# Reshaping a nanobody against nitrogen regulatory protein P-II

Our target is nitrogen regulatory protein P-II from Sediminispirochaeta.

The target sequence, possibly a single domain: MYYMILEVADSDLKEDIFLALQSIGITHASTFDGQDISGALSDELNLFSGFFRGDKIERGELMVITAQVRTREQVRDLLTNLREAEIDIDRQDIINLTLIPAVMTFSSHHGFFEEGDS

The starting nanobody, numbered sequentially rather than by an antibody scheme: QVQLQESGGGLVQAGGSLRLSCAAAGRDFSKLSMGWFRQAPGKEREFVGTMAAKSSRKYYADSVKGRFIISRDNAKNTVYLQMNSLKPEDTAVYYCAAWEDFWLLNEEQYYWGQGTQVTVSS

Structure prediction before any mutation:
């Protein structure tokens, strides 16, 4: 079992990401909004005085999706499905994905999973 | 209220093709995600494929990739499922679905059609 953290920097991809998750059978996921602080800090340093005067620079809005996944292959399938949908996940640097091995997971849908059972 | 009506189901031989249509009535559907699901006897309803409302990108279940093609005609408020290289395991009732909130993965929130039977004989 793994804990997936998926960061999406393009708000226009929100729908596509959820449909891609559905296509690989992930139906229990959590989302929350965030910001890429690196982008926000860079904007303040480079455009120190002009931030709110019509030269608005879009902040690094970020959607974070978390889910329990069973296998690395599920995650490879997700990335494959996004590429097949012609999303250029490799060039745009708009998607970051991290898998964290879980020692134990619990949910009402699958019960307990422990290291060594997966 | 949204009304969905599937058509185009029937009996076809393995290796054959069939095109399903789903016409939507009621609201402006340009902002809705739409997709196809199916349910074989004794099995749970499963995802087949969908098309994103904004991007028009398409996503498919592994079992149908390369064989099924989704398309959408917003002027007619209609979504299509072109099914090629059909196999006996594709036999199911096919349902059209639409949803207003693409954040929702809860199928209970979807608008559902009545279904159309597809039977693939060997």
């Amino acid at each position: 079992m793994y804990y997936m953290i998926l960061e999406v920097a393009d708000s226009d991809l929100k729908e596509d990401i959820f449909l891609a998750l559905q296509s690989i059978g992930i139906t229990h996921a959590s989302t929350f909004d965030g910001q890429d602080i690196s982008g926000a800090l860079s904007d303040e340093l480079n455009l120190f005085s002009g931030f709110f005067r019509g030269d608005k620079i879009e902040r690094g809005e970020l959607m974070v999706i978390t889910a329990q996944v069973r296998t690395r292959e599920q995650v490879r399938d997700l990335l494959t499905n996004l590429r097949e949908a012609e999303i250029d996940i490799d060039r745009q640097d708009i998607i970051n994905l991290t898998l964290i091995p879980a020692v134990m997971t619990f949910s009402s849908h699958h019960g307990f999973f422990e290291e060594g059972d997966s | 209220q949204v009304q969905l009506q599937e058509s185009g189901g029937g009996l076809v031989q393995a290796g054959g093709s069939l095109r399903l249509s789903c016409a939507a009535a009621g609201r402006d559907f340009s902002k809705l995600s739409m997709g196809w699901f199916r349910q074989a006897p004794g099995k749970e309803r499963e995802f087949v494929g969908t098309m994103a409302a904004k991007s028009s990108r398409k996503y498919y279940a592994d079992s149908v990739k390369g064989r099924f093609i989704i398309s959408r005609d917003n002027a007619k408020n209609t979504v299509y499922l072109q099914m090629n290289s059909l196999k006996p395991e594709d036999t199911a009732v096919y349902y059209c679905a639409a949803w207003e909130d693409f954040w929702l993965l809860n199928e209970e929130q979807y608008y559902w059609g009545q279904g159309t039977q597809v039977t693939v004989s060997s």

Every structure and binding effect here is a model's prediction, presumably a reasonable guess, and none has been measured.

## Tyrosine in place of Lys54, valine in place of Arg57

We begin with two swaps in the binder's CDR2. The backbone of Lys54 hydrogen-bonds to target Glu15. Arg57 forms a salt bridge with target Asp16, hydrogen-bonds to the Ala85 backbone, and rests against both and Ile87.

This design is far less likely to bind, by the model, which cannot place it reliably. Removing two positive charges beside an acidic patch is a plausible cause, though we cannot separate the swaps. The starting nanobody remains our baseline, the best design so far.

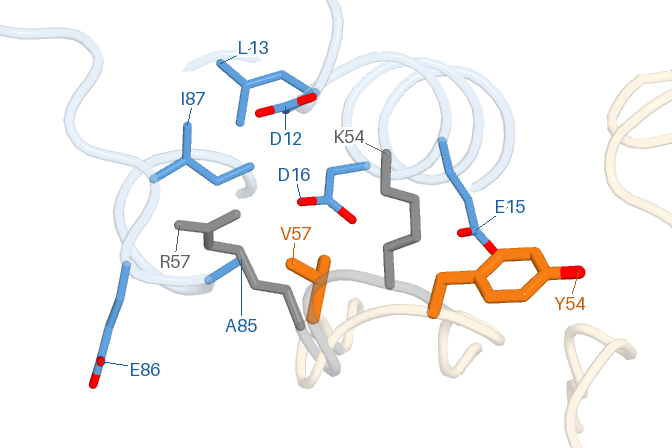
Tyrosine in place of Lys54 and valine in place of Arg57 near target Glu15 and Asp16, with old side chains gray, new ones orange and target residues blue. Dashes in these pictures mark polar contacts in a single prediction; the text follows the consensus of the predictions, so the two can differ.

## Phenylalanine in place of Tyr59

Also in CDR2, Tyr59 lies against target Asp16, Leu19, Ala20 and Ala85. Phenylalanine is the same ring without the hydroxyl.

The modelled interface improves, and this becomes the baseline. The ring keeps its neighbors and adds target Asn81, while binder Asp62 no longer sits close to the like-charged target Asp77. This largely nonpolar site probably has little use for a hydroxyl.

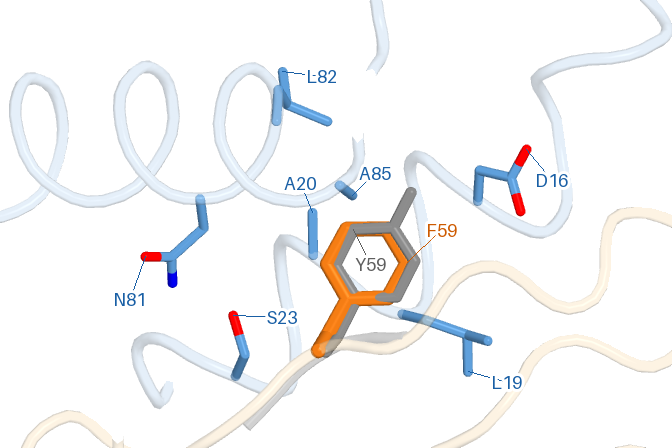
Phenylalanine in place of Tyr59, with target Asp16, Leu19, Ala20, Asn81 and Ala85.

## Valine in place of Ala52

Ala52, in CDR2, touches target Glu15. What happens with a larger, branched side chain?

The design ranks lower, so alanine stays. Valine still touches Glu15, but binder Ala53 and Lys54 lose their backbone hydrogen bonds to it. The extra bulk probably displaces the loop, and a new bond from binder Trp99 to Glu15 apparently cannot compensate.

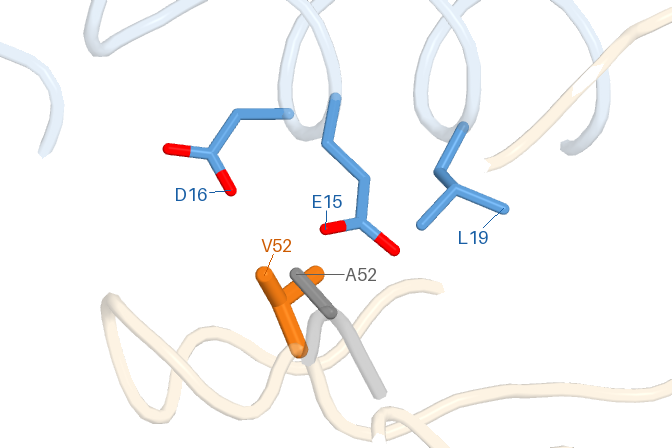
Valine in place of Ala52, with target Glu15, Asp16 and Leu19.

## Isoleucine in place of Leu104

Now to CDR3, where Leu104 has no lasting contact with the target. Isoleucine moves its branch closer to the backbone.

The ranking hardly changes, and we keep leucine. Isoleucine does reach target Glu15, Phe18 and Leu19, so added contacts alone do not guarantee a better prediction.

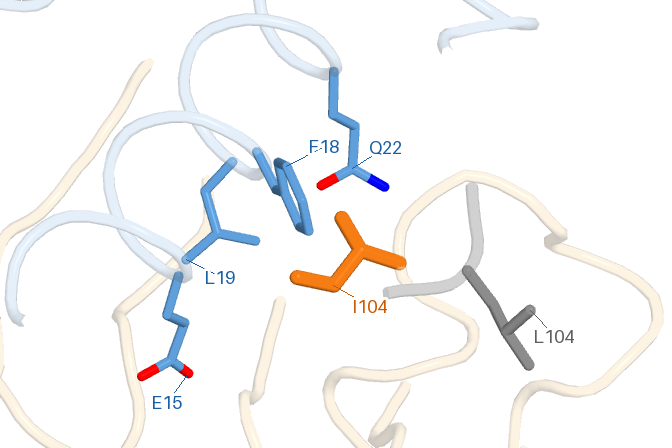
Isoleucine in place of Leu104 near target Glu15, Phe18 and Leu19, with the old binder overlaid on the new pose.

## Leucine in place of Phe59

Back in CDR2, Phe59 contacts target Asp16, Leu19, Ala20, Asn81 and Ala85. Leucine is also hydrophobic, but smaller and not flat.

The swap is computed to be strongly unfavorable, and we drop it. No trustworthy pose emerges, which suggests that this site needs the breadth of a ring as well as its hydrophobicity.

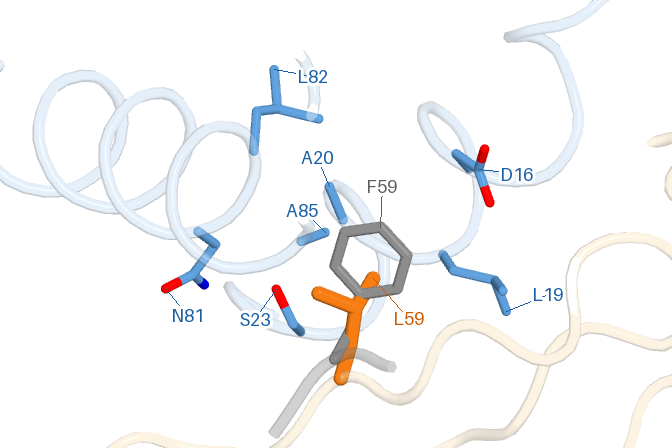
Leucine in place of Phe59, with target Asp16, Leu19, Ala20 and Ala85.

## Proline in place of Ser33

Ser33, in CDR1, hydrogen-bonds to target Glu15. Proline cannot donate that bond, and it restricts the backbone.

By the model, this design is more likely to bind, and we adopt it. Proline settles against target Leu19. Nonpolar contact, perhaps with a stiffer loop, seems to outweigh both the lost bond and the return of binder Asp62 toward target Asp77.

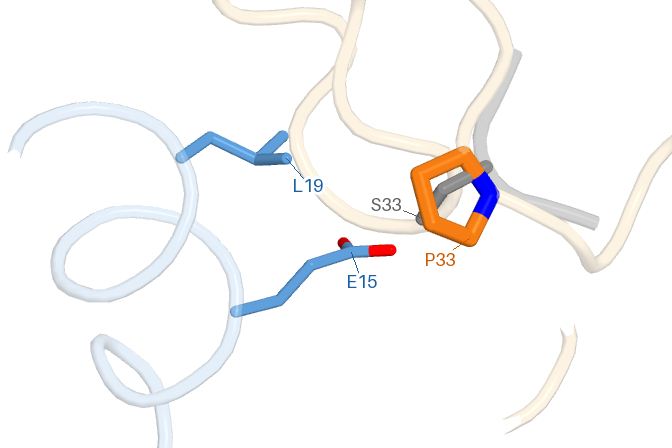
Proline in place of Ser33, with target Glu15 and Leu19.

## Tryptophan in place of Phe59

Next we enlarge the CDR2 ring that sits among target Asp16, Leu19, Ala20, Asn81 and Ala85.

The modelled interface deteriorates, so phenylalanine stays. Tryptophan adds contacts with target Leu82 and Ile87 and a hydrogen bond to Asp16. Elsewhere, though, binder Phe102 leaves target Phe18, and binder Asp101 approaches target Glu15, negative against negative. The larger ring may shift how the whole nanobody sits.

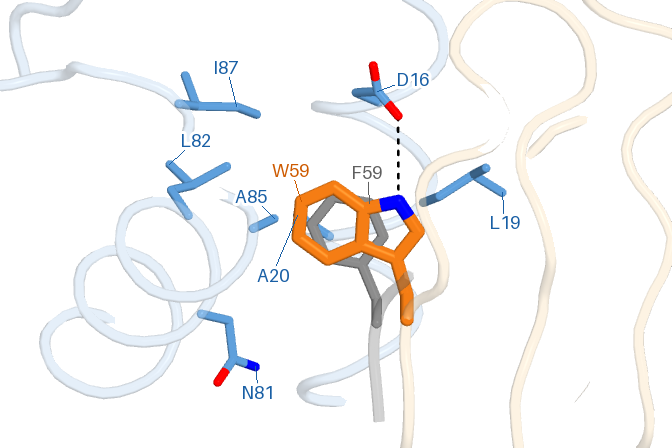
Tryptophan in place of Phe59, with target Asp16, Leu19, Leu82 and Ile87.

## Glutamate in place of Phe102, asparagine in place of Trp103

Both of these CDR3 aromatics touch target Phe18, and Trp103 also reaches Thr31. Here both become polar.

The design ranks about level with the baseline, which stands. Neither new residue holds a contact, so these rings appear to contribute little.

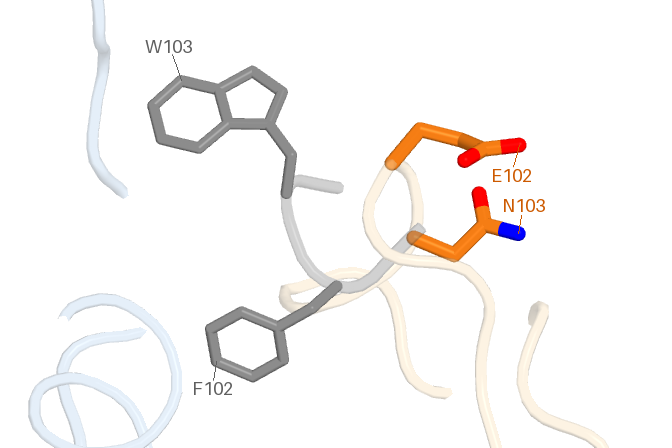
Glutamate in place of Phe102 and asparagine in place of Trp103, with the old binder overlaid on the new pose and no target residue near enough to draw.

## Asparagine in place of Trp103

Now we replace only the tryptophan, which rests on target Phe18 and Thr31.

The model finds binding about as likely as before, and the baseline holds. Asparagine has no stable partner on the target, supporting the idea that this tryptophan is dispensable.

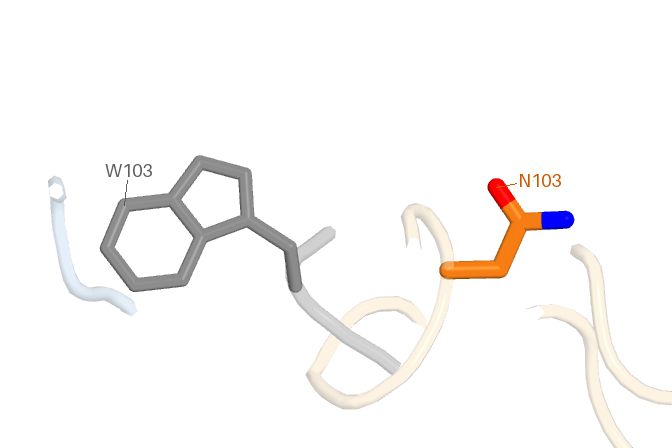
Asparagine in place of Trp103, with the old binder overlaid on the new pose and no target residue near enough to draw.

## Asparagine in place of Ser55

Ser55, in CDR2, hydrogen-bonds to target Asp16. Asparagine offers a longer polar side chain.

This design ranks far lower, and serine stays. Yet the hydrogen bond survives, and binder Thr50 gains contact with target Leu19. The contacts do not explain the drop; the loop may simply need a small residue here.

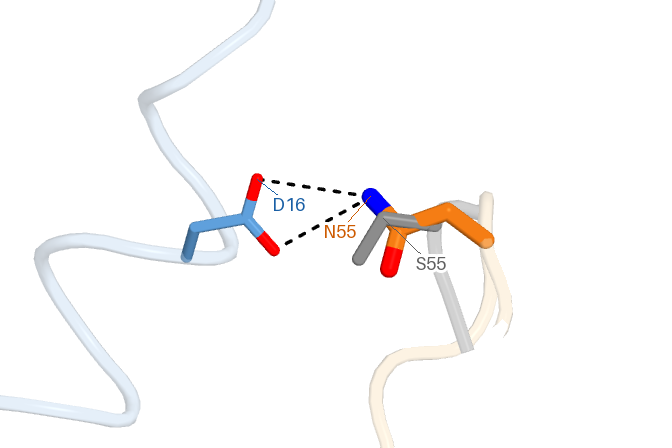
Asparagine in place of Ser55, with target Asp16.

## Leucine in place of Phe102

We return to the CDR3 phenylalanine that touches target Phe18, and make it aliphatic.

The swap is computed to be roughly neutral and is not kept. Leucine touches target Phe18 and Glu15, so an aromatic ring seems optional here.

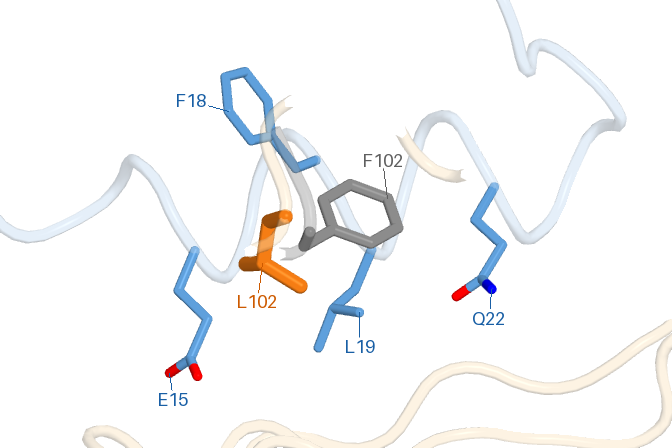
Leucine in place of Phe102, with target Glu15 and Phe18.

## Glutamate in place of Phe102, glycine in place of Trp103

These CDR3 rings share target Phe18, with Trp103 also on Thr31. This time one becomes acidic and the other loses its side chain.

We see little change in rank and keep the baseline. Glutamate lies against the like-charged target Glu15, glycine only grazes Phe18, and binder Lys54 loses a salt bridge to target Asp12. The contacts leave it unclear why this costs so little.

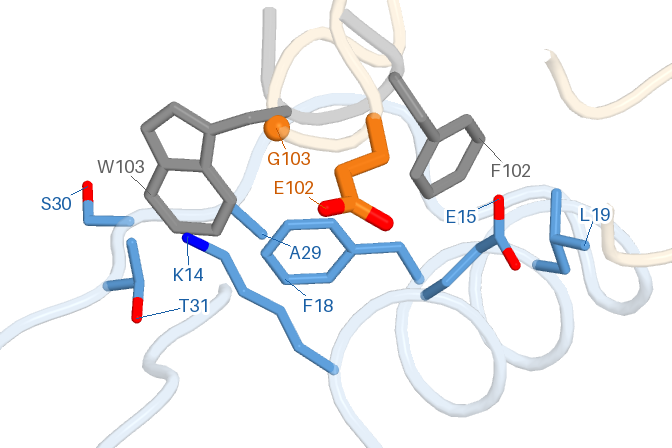
Glutamate in place of Phe102 and glycine in place of Trp103, with target Glu15, Phe18 and Thr31.

## Asparagine in place of Tyr110

Further along CDR3, Tyr110 hydrogen-bonds to target Gln22. Asparagine is polar too, but shorter.

The modelled interface is about as good as before, and we retain tyrosine. Asparagine makes no persistent contact, suggesting that this bond matters little.

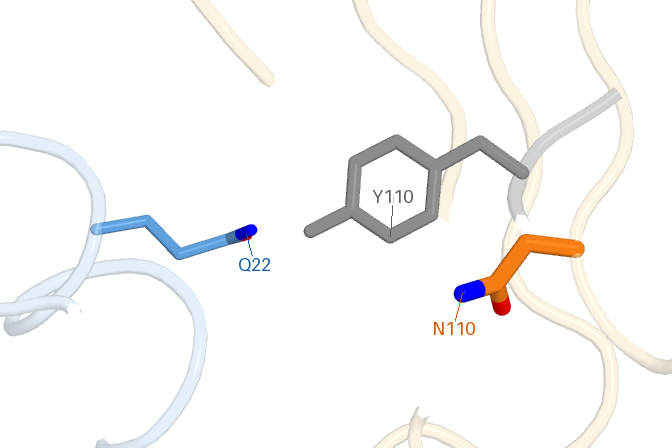
Asparagine in place of Tyr110, with target Gln22.

## Valine in place of Trp99, isoleucine in place of Leu104

In the baseline's CDR3, Trp99 lies against target Leu19 and Gln22, while Leu104 has no regular partner.

Together the swaps are computed to be favorable, and both carry forward. Valine makes no lasting contact, but isoleucine meets target Glu15, Phe18 and Leu19. Binder Thr50 also gains target Leu19, and binder Leu105 gains Leu21, although binder Asp101 now sits near target Glu15.

Removing tryptophan may let the loop settle differently. Isoleucine alone was neutral on an earlier baseline and valine is untested alone, so the credit goes to the pair.

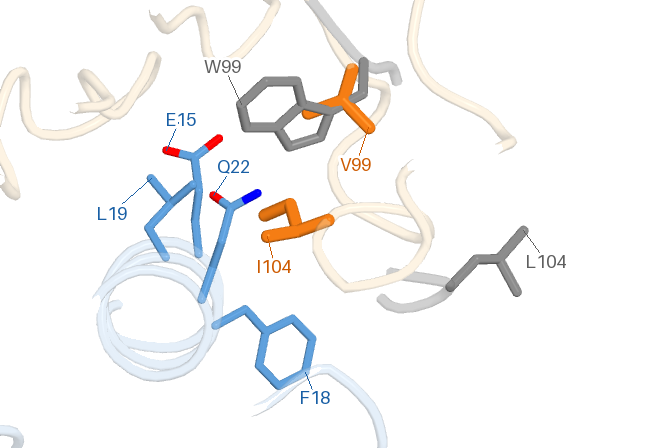
Valine in place of Trp99 and isoleucine in place of Leu104 near target Phe18, Leu19 and Gln22, with the old binder overlaid on the new pose.

## Alanine in place of Thr50

Thr50, in CDR2, touches target Leu19. Alanine trims away its hydroxyl and a methyl group.

The ranking is essentially unchanged, and threonine stays. Alanine still reaches Leu19, so a small side chain appears sufficient.

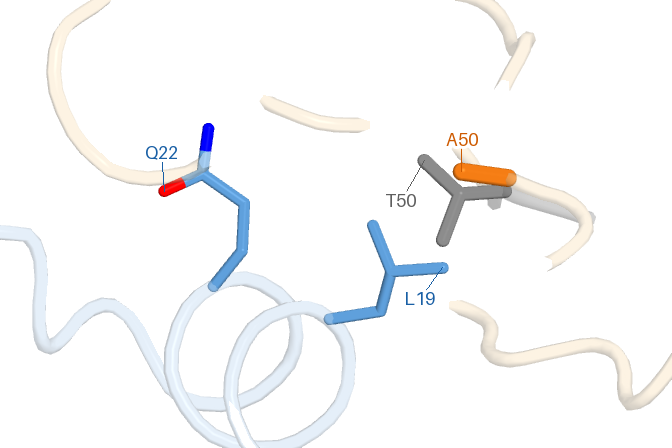
Alanine in place of Thr50, with target Leu19 and Gln22.

## Valine in place of Asp101

Asp101, in CDR3, sits close to target Glu15, and both are negative. Valine is similar in size but uncharged.

The design ranks higher and becomes the baseline. Valine nestles against target Glu15 and Phe18, probably trading repulsion for nonpolar contact. The gain comes even though binder Tyr110 loses its bond to target Gln22.

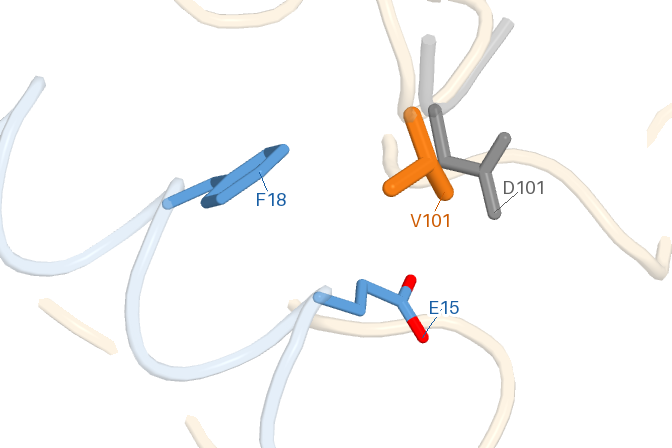
Valine in place of Asp101, with target Glu15 and Phe18.

## Threonine in place of Ser55, leucine in place of Val101

Ser55 in CDR2 hydrogen-bonds to target Asp16, and Val101 in CDR3 touches target Glu15 and Phe18. Each swap adds one carbon.

This design is less likely to bind, by the model, so we keep neither swap. Threonine preserves the bond and presses against Asp16, while leucine loses valine's contacts. Crowding at 55, lost packing at 101, or both could be responsible.

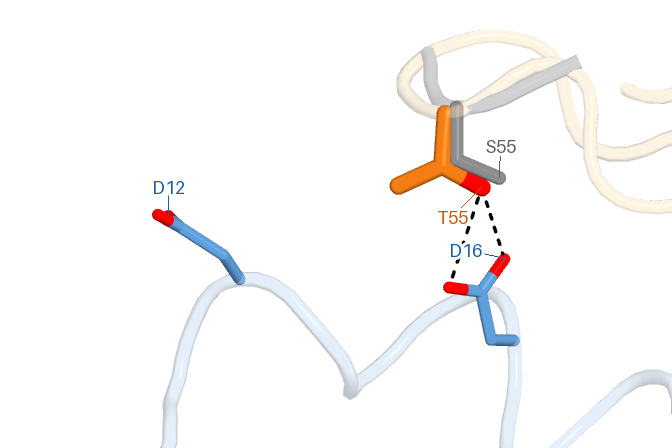
Threonine in place of Ser55, with target Asp12 and Asp16.

## The resulting nanobody

The best design carries Pro33, Phe59, Val99, Val101 and Ile104. It ranks far above the start, with a confidently predicted interface.

Its sequence: QVQLQESGGGLVQAGGSLRLSCAAAGRDFSKLPMGWFRQAPGKEREFVGTMAAKSSRKFYADSVKGRFIISRDNAKNTVYLQMNSLKPEDTAVYYCAAVEVFWILNEEQYYWGQGTQVTVSS

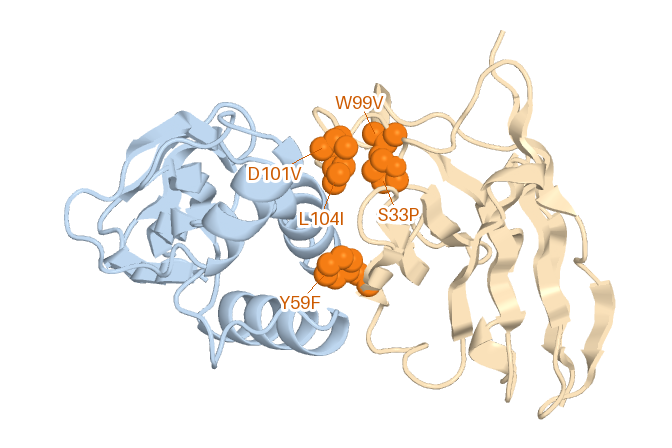
The whole complex, with the target pale blue, the binder pale orange and the changed side chains as orange spheres.

## What this target wants

The predictions favor a binder that matches both the acidic and the nonpolar parts of the target helix running from Asp12 to Ser23.

CDR2 handles the acidic part. Binder Lys54 and Arg57 pair with target Asp12 and Asp16, Ser55 bonds to Asp16, and the backbone at 53 and 54 holds Glu15. The model prefers alanine at 52 and serine at 55, so avoid enlarging them or removing both positive charges.

For the nonpolar part, it favors phenylalanine at binder position 59, over target Leu19, Ala20 and Ala85. Tyrosine and tryptophan rank lower there, and leucine far lower. Around target Phe18 and Leu19, it favors compact hydrophobic residues: Pro33, Val101, and Ile104 together with Val99. Avoid aspartate at 101, beside target Glu15.

The framework also contributes, with binder Phe47 on target Gln22 and Ser23, and binder Lys65 bonding to target Asn81 and Glu84, though neither is varied here. Binder positions 50, 102, 103 and 110 tolerate the swaps we tried with little change in predicted binding.